Editing a minibinder against a Fusarium dioxygenase domain

The target was an Fe2OG dioxygenase domain-containing protein from the Fusarium oxysporum species complex, possibly a single domain of it.

Target sequence: MFFIHHPLSDVLSDKTARGHNAHTDVGSFTLLFTEQPGLQVMSPTINKWEYVAAKPGHAIINVADTLRFISKRRFRSAMHRVLPPGGKMVEDRYSAAYFLRASDIAVFKGMDGEEVTAEQWFLSKYSSFNKTMEEQRVDSVATGGMDKDLGFQV

The starting design was a minibinder of 64 residues: MITFEAIIDEEGNILMIIIPFEKLESVMSEAGVKITKDKLSEKQWEKILQKLLKNFTSAVMKLR

Computed backbone of the complex, before any changes:
């Protein structure tokens, strides 16, 4: 509770489809505060999903696409999804996330090596989240190209 | 030395960091960043991440 950022309303409900499908986050990195079970991260070298324990009094930090691109892929974007182990999501629980994003005008080489602004990458990613899982797998935008770069199937 | 849990792949790449709030605050303070209600700048967040990466003594400790 050392991180007080509004708007928490952007992430107060786990009703969005973004948490269910495999994806990477758009920005530089994410600070996640949750007690909800079901978060999984992909271990790309062994192609396995691993559960991440939601511990009280702990935050979860993951690297996201923009930092991966700005660092010239020195860091990996954490590909993750939510798959509750009991098969049922607790809809009444809230999580809080802080998405650190680059300035809209920040420029970097994106997924395909073309120069893009952070705003352009955000808009591409936002558009991809509205696609079907099959469409997302084909273009790899929802995963920031992690699946194609590392040669595994989502 | 800062100790925390990390999920790493078989090549040692960090996938996620699980950190107690007290240690997160300490890392932010070492990076010269105060936890406030105000939005932090990109440079402030980069300093935090660089500090986390420099202080990974537990990055090779896998969660089992």
């Amino acid at each position: 509770m050392f991180f007080i950022h509004h708007p928490l309303s952007d992430v107060l409900s786990d009703k969005t489809a973004r948490g269910h499908n495999a994806h990477t986050d758009v920005g530089s990195f994410t600070l996640l505060f949750t007690e909800q079970p079901g978060l999984q991260v992909m271990s790309p070298t062994i192609n396995k999903w691993e559960y991440v324990a939601a511990k009280p009094g702990h935050a979860i930090i993951n690297v996201a696409d923009t930092l991966r691109f700005i660092s010239k892929r020195r860091f990996r974007s954490a590909m993750h999804r939510v798959l509750p182990p009991g098969g049922k999501m607790v809809e009444d629980r809230y999580s809080a996330a802080y998405f650190l994003r680059a300035s809209d005008i920040a420029v970097f080489k994106g997924m395909d090596g073309e120069e893009v602004t952070a705003e352009q990458w955000f808009l591409s990613k936002y558009s991809s989240f509205n696609k079907t899982m099959e469409e997302q797998r084909v273009d790899s935008v929802a995963t920031g190209g992690m699946d194609k770069d590392l040669g595994f199937q989502v | 030395m800062i100790t925390f849990e990390a999920i790493i792949d078989e090549e040692g790449n960090i996938l996620m960091i699980i950190i107690p709030f007290e240690k997160l605050e300490s890392v932010m303070s070492e990076a010269g960043v105060k936890i406030t209600k105000d939005k932090l700048s990109e440079k402030q967040w980069e300093k935090i991440l660089q500090k986390l990466l420099k202080n990974f003594t537990s990055a090779v400790m896998k969660l089992r």

The site on the target comprised strand residues including F29, L31, F33, V41, H58 to V63 and Y98 to L100, the helical residue L67, and several loops, among them R73 to A78. All structures and outcomes here were computed by a predictive model, and none was measured. Each trial edited the binder and was compared with the current lead, the best design up to that point.

The first trial made the loop edit E10->N. The starting design had no reliable placement on the target, so no contacts could be assigned to E10. The variant ranked about the same, was equally hard to place and was set aside.

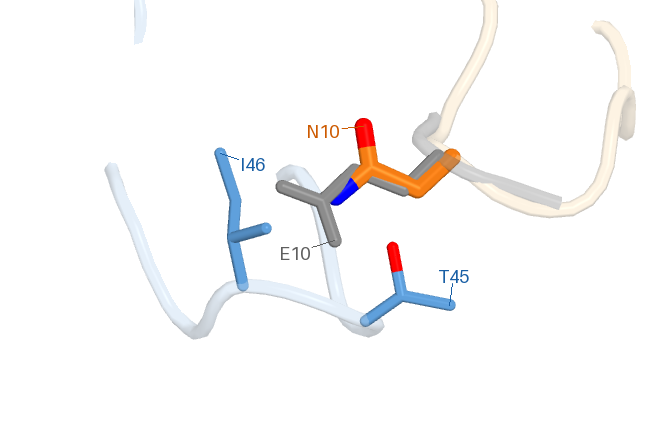
E10->N near target T45 and I46, with the old side chain in gray, the new one in orange and target residues in blue. In every panel, a dashed line is a polar contact in that particular model; only those that persist from model to model count as bonds in the text.

Trial 2, N13->W/L53->I, changed a loop and the second helix, again at positions without known partners. The ranking hardly moved, and the binding mode stayed unresolved.

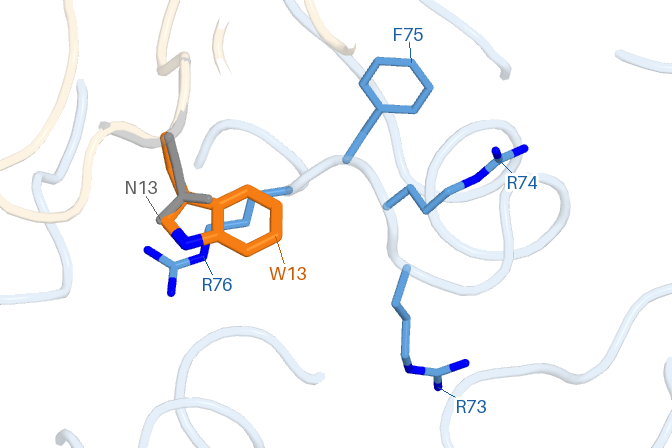
N13->W beside target R73 to R76.

Trial 3, I7->F/N13->R, altered the first strand and the same loop position, neither with assignable contacts. This design ranked higher and became the current lead. F7 lay against target V41, E50 and V52, while R13 touched target R74 and hydrogen-bonded to the backbone of R73, despite the like charge of target R76 nearby. Either edit could have helped the binder settle.

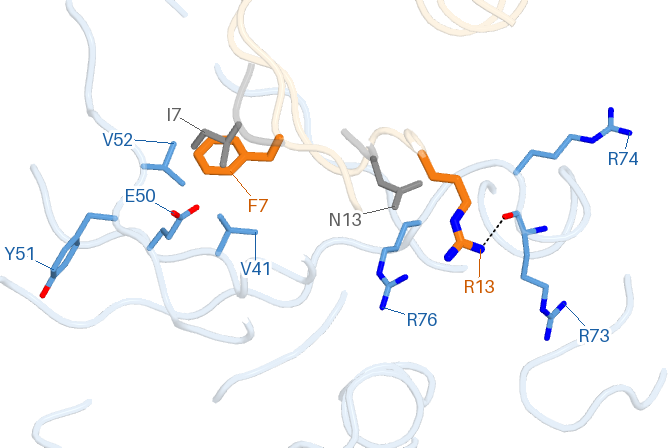
I7->F/N13->R with target V41, E50, V52, R73, R74 and R76.

Trial 4 was L15->Y/E46->R. In the second strand, L15 touched target P44, R76 and A78 and shared a backbone hydrogen bond with V63; E46, in the second helix, had no lasting partner. The variant was a better predicted binder, and both edits were kept. In a shifted pose, Y15 retained those contacts and added target V41, while R46 remained free. The larger ring may have filled the patch better, although neither edit was tested alone.

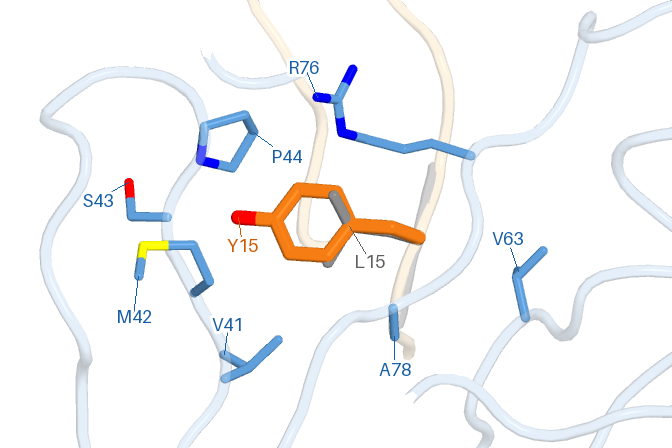
L15->Y among target V41, P44, V63, R76 and A78.

In trial 5, D9->L/L40->K changed two loop residues. D9 rested against target P44 and formed a salt bridge with R76, whereas L40 had no consistent contact. By the model, the variant was far less likely to bind. It could no longer be placed reliably, plausibly because leucine cannot pair with arginine's charge, though K40 may have contributed.

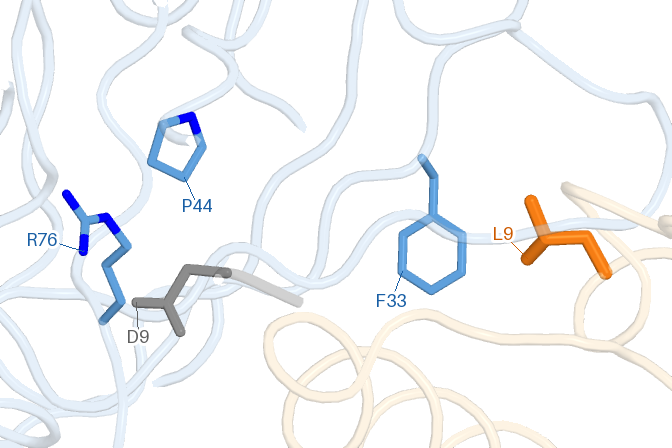
D9->L, laid onto the earlier pose, with target F33, P44 and R76.

Trial 6, M16->W/I19->R, edited the second strand. M16 contacted target V41, V52 and I60; I19 touched target A59 and I61 and paired with the A59 backbone. The design ranked far lower and lost its defined placement. Tryptophan may have crowded one nonpolar patch, or arginine may have brought an unsatisfied charge to the other.

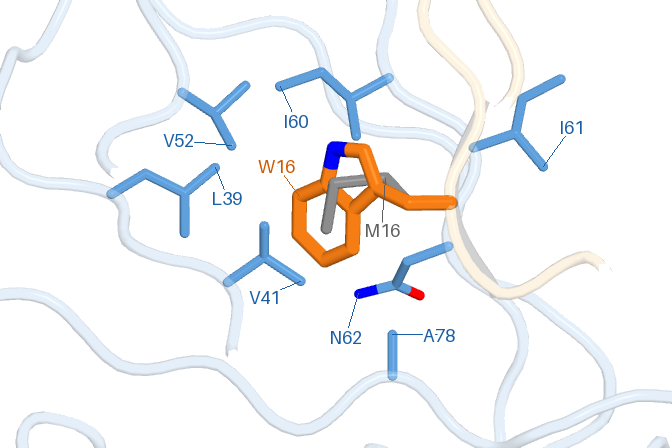
M16->W near target V41, V52 and I60.

Trial 7 applied I14->V to a loop residue that touched target F75 and bonded to the R76 backbone. Predicted binding was essentially unchanged, and the current lead stood. Valine preserved both interactions, suggesting that isoleucine's extra carbon mattered little.

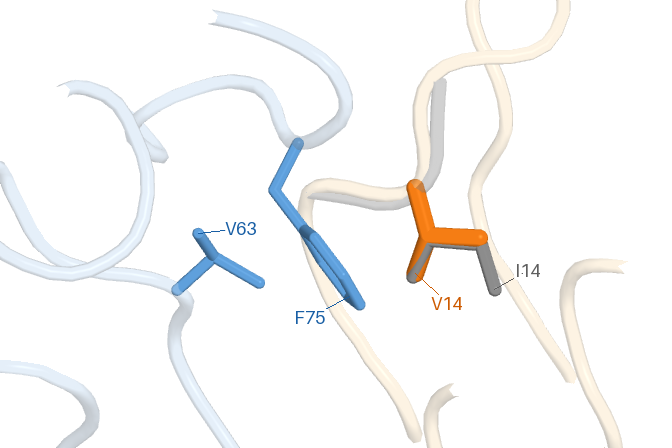
I14->V beside target V63 and F75.

Trial 8 made I18->Y in the second strand, where isoleucine touched target V52 and H58. The variant was predicted to bind more tightly and became the current lead. Y18 also reached target A53, K55 and I60 and hydrogen-bonded to the A53 backbone. The pose shifted, bringing binder W45 against target F33. A broad ring with a polar tip probably suited this mix of side chains and accessible backbone.

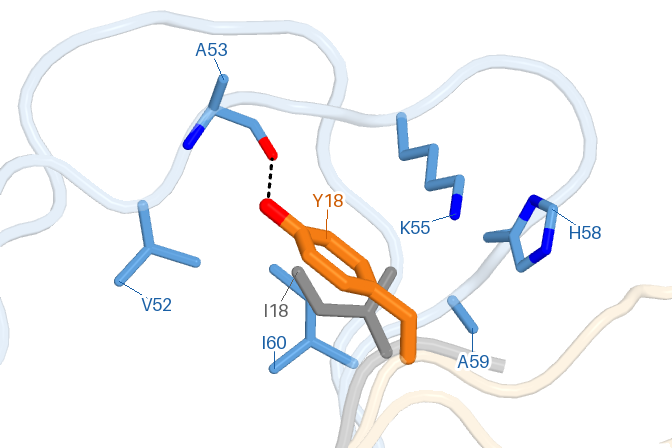
I18->Y with target V52, A53, K55, H58 and I60.

Trial 9, E42->A, shortened a second-helix residue that lay against target H5. It ranked about level with the current lead and was not kept. That contact disappeared, as did one between binder M61 and target R74, so neither seemed essential.

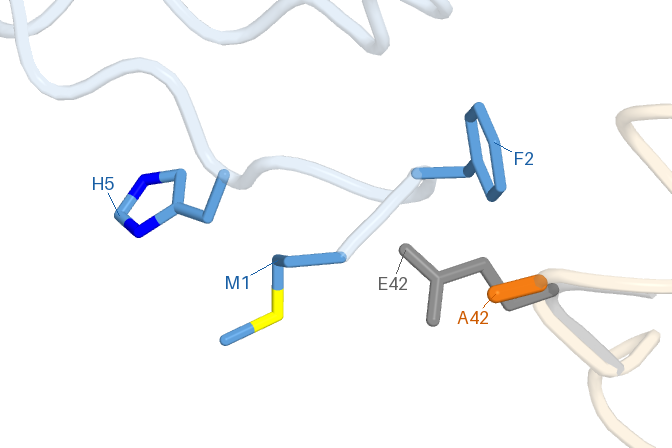
E42->A near target M1, F2 and H5.

Trial 10 made W45->F/M61->Q in the same helix, where W45 touched target F33 and Y98, and M61 touched target R74. The result was a poorer predicted binder. The pose moved, F45 met target S28 and L67 instead, Q61 had no stable partner, and binder L49 lost target L31 and Y98. The smaller ring, the more polar glutamine or both may have unseated the helix.

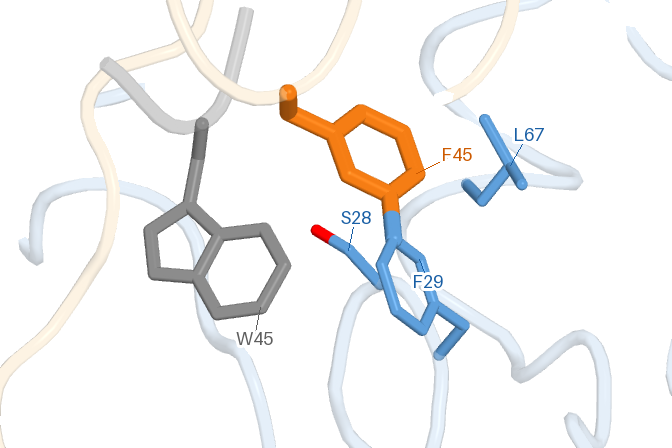
W45->F with target S28, F29 and L67, the old binder laid onto the new pose.

Trial 11 was F7->M/F21->Q. F7 now touched only target V52, while F21, in the first helix, contacted target F33 and G57 to A59 and bonded to the G57 backbone. The design was predicted to bind more weakly. M7 kept its contact and Q21 lost only target A59, but as the pose shifted, binder W45 left target F33 and binder L49 left target L31. One or both rings probably helped position the binder.

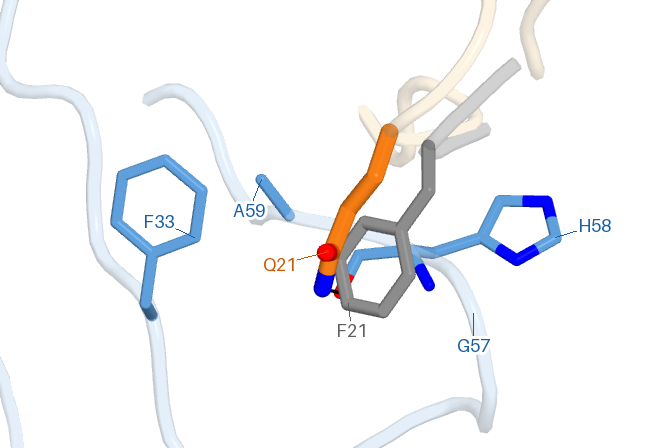
F21->Q beside target F33, G57, H58 and A59.

Trial 12, L53->V/F56->Q, returned to the second helix. L53 nestled against target F29, L67 and L100, while F56 had no persistent partner. This variant ranked lower. Neither new residue engaged the target in the altered pose, and binder L49 lost target L31, Y98 and L100. Reducing the helix's hydrophobic face likely loosened its fit.

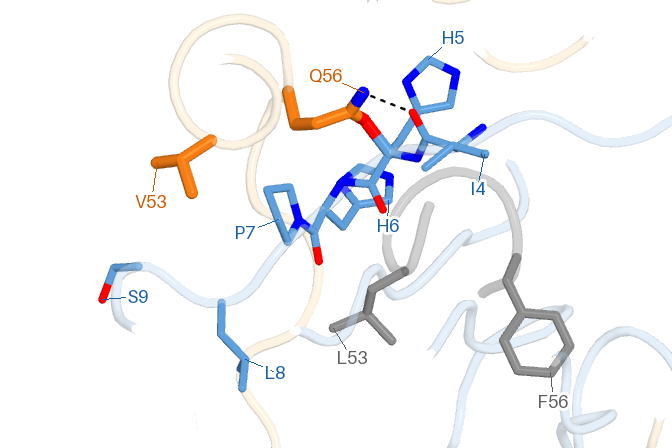
L53->V/F56->Q with target I4 to S9, the old binder laid onto the new pose.

In trial 13, I17->E put a charge on a strand residue whose backbone bonded to that of target I61. The design was about as likely to bind, by the model, and was not adopted. The bond survived, as might be expected of a main-chain interaction.

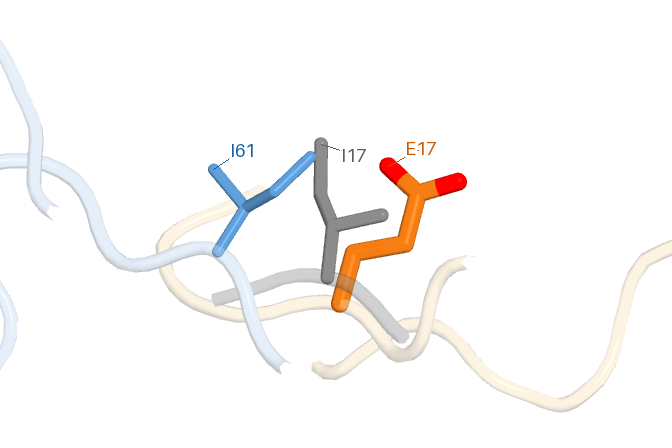
I17->E opposite target I61.

Trial 14 combined I14->V/F21->Y. I14 still met target F75 and R76, and F21 met target F33 and G57 to A59. The pair ranked higher and was carried forward. Both positions kept their contacts, while binder Q50 gained target L100 and binder F56 gained target F29 and L67. Since I14->V had been neutral in an earlier design, tyrosine was the likelier cause, though its own contacts did not explain why.

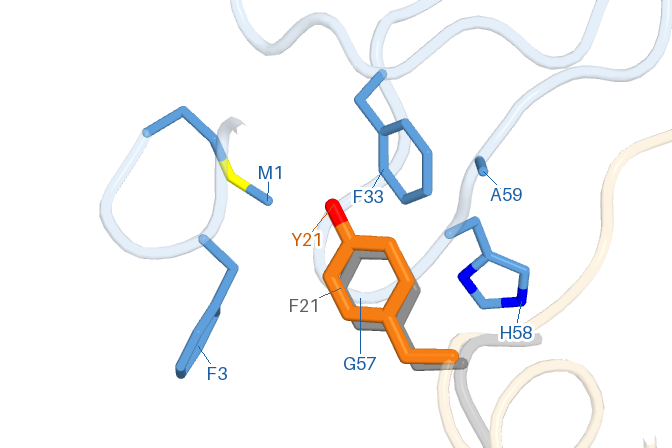
F21->Y with target F33, G57, H58 and A59.

Trial 15 made I19->W, where isoleucine touched target A59 and I61. By the model, the variant was more likely to bind, and it became the current lead. W19 kept the backbone bond to target A59, but packed against I61 alone, and binder R64 gained a hydrogen bond to the target R74 backbone. The local contacts offered no clear reason for the gain.

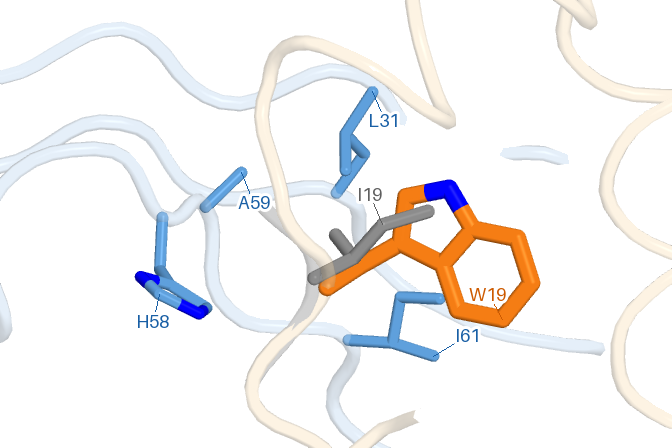
I19->W near target L31, A59 and I61.

Trial 16 was I17->A/E42->A. I17 both touched target I61 and bonded to its backbone, while E42 now had no regular partner. There was little change in rank, and the current lead stayed. A17 kept only the backbone bond and A42 grazed target M1, so both original side chains seemed dispensable.

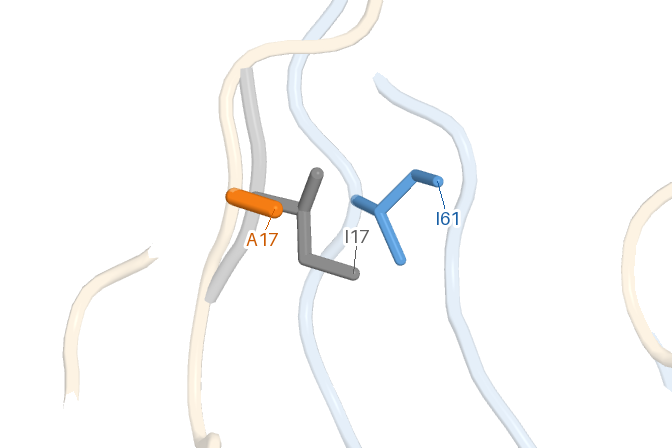
I17->A opposite target I61.

Trial 17, S26->K, changed a first-helix residue with no sustained target contact. It was neither a better nor a poorer predicted binder and was dropped. Lysine found no partner either, which probably explained the tolerance.

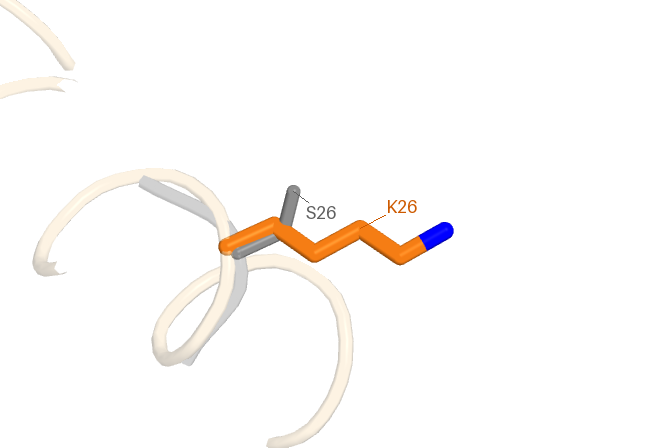
S26->K, with no target residue close enough to draw.

Trial 18, I17->A/W19->L, shrank two strand residues that both touched target I61. The variant ranked about the same and was not retained. Both backbone bonds persisted, L19 still touched target I61, and binder F4 now reached it too. Binder F56 exchanged target F29 and L67 for V63, suggesting repacking around the smaller side chains.

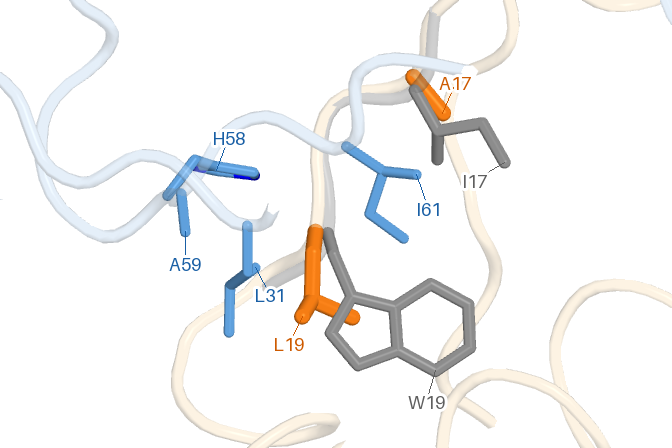
I17->A/W19->L with target L31, H58, A59 and I61.

Trial 19 made W19->L alone, replacing the ring that lay on target I61. This design was predicted to bind more weakly. L19 kept the same contacts, but binder L52 lost target L31. Tryptophan's bulk may therefore have supported neighboring packing better than leucine or isoleucine, with the rearrangement around A17 compensating in the previous trial.

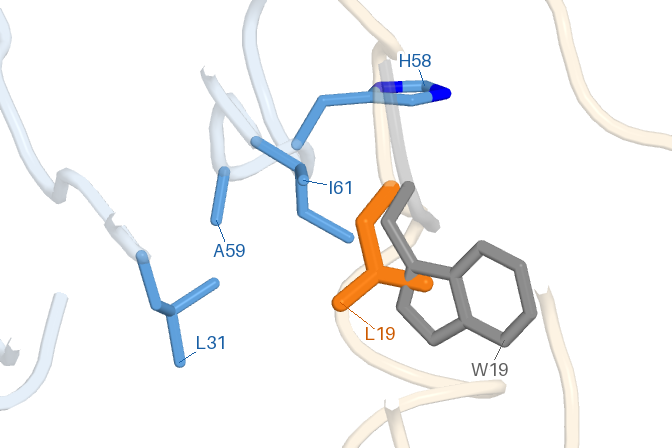
W19->L with target L31, H58, A59 and I61.

The best design came from trial 15 and carried I7->F/N13->R/I14->V/L15->Y/I18->Y/I19->W/F21->Y/E46->R. It ranked far higher than the start, with a confidently predicted interface.

Final sequence: MITFEAFIDEEGRVYMIYWPYEKLESVMSEAGVKITKDKLSEKQWRKILQKLLKNFTSAVMKLR

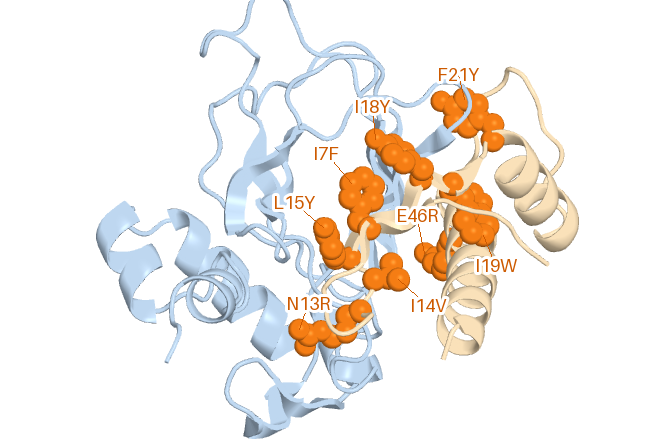
The final complex, with the target in pale blue, the binder in pale orange and side chains that differ from the start as orange spheres.

The predictions favored a binder that paired its backbone at positions 15, 17, 19 and 21 with target V63, I61, A59 and G57. Along this stretch, single edits supported tyrosine at 18 and tryptophan at 19, and paired edits supported tyrosines at 15 and 21. A hydrophobic helical face, formed by binder W45, L49, L52, L53 and F56, covered target F29, L31, F33, L67, Y98 and L100, while binder D9 and R13 engaged the target's arginine-rich loop.

Binder positions 14, 17, 26 and 42 tolerated the substitutions tried. The predictions disfavored leucine alone at 19 and, on the evidence of paired edits only, removing the acid at 9, adding bulk at 16 or charge at 19, losing the rings at 7 and 21, and making the helical face smaller or more polar.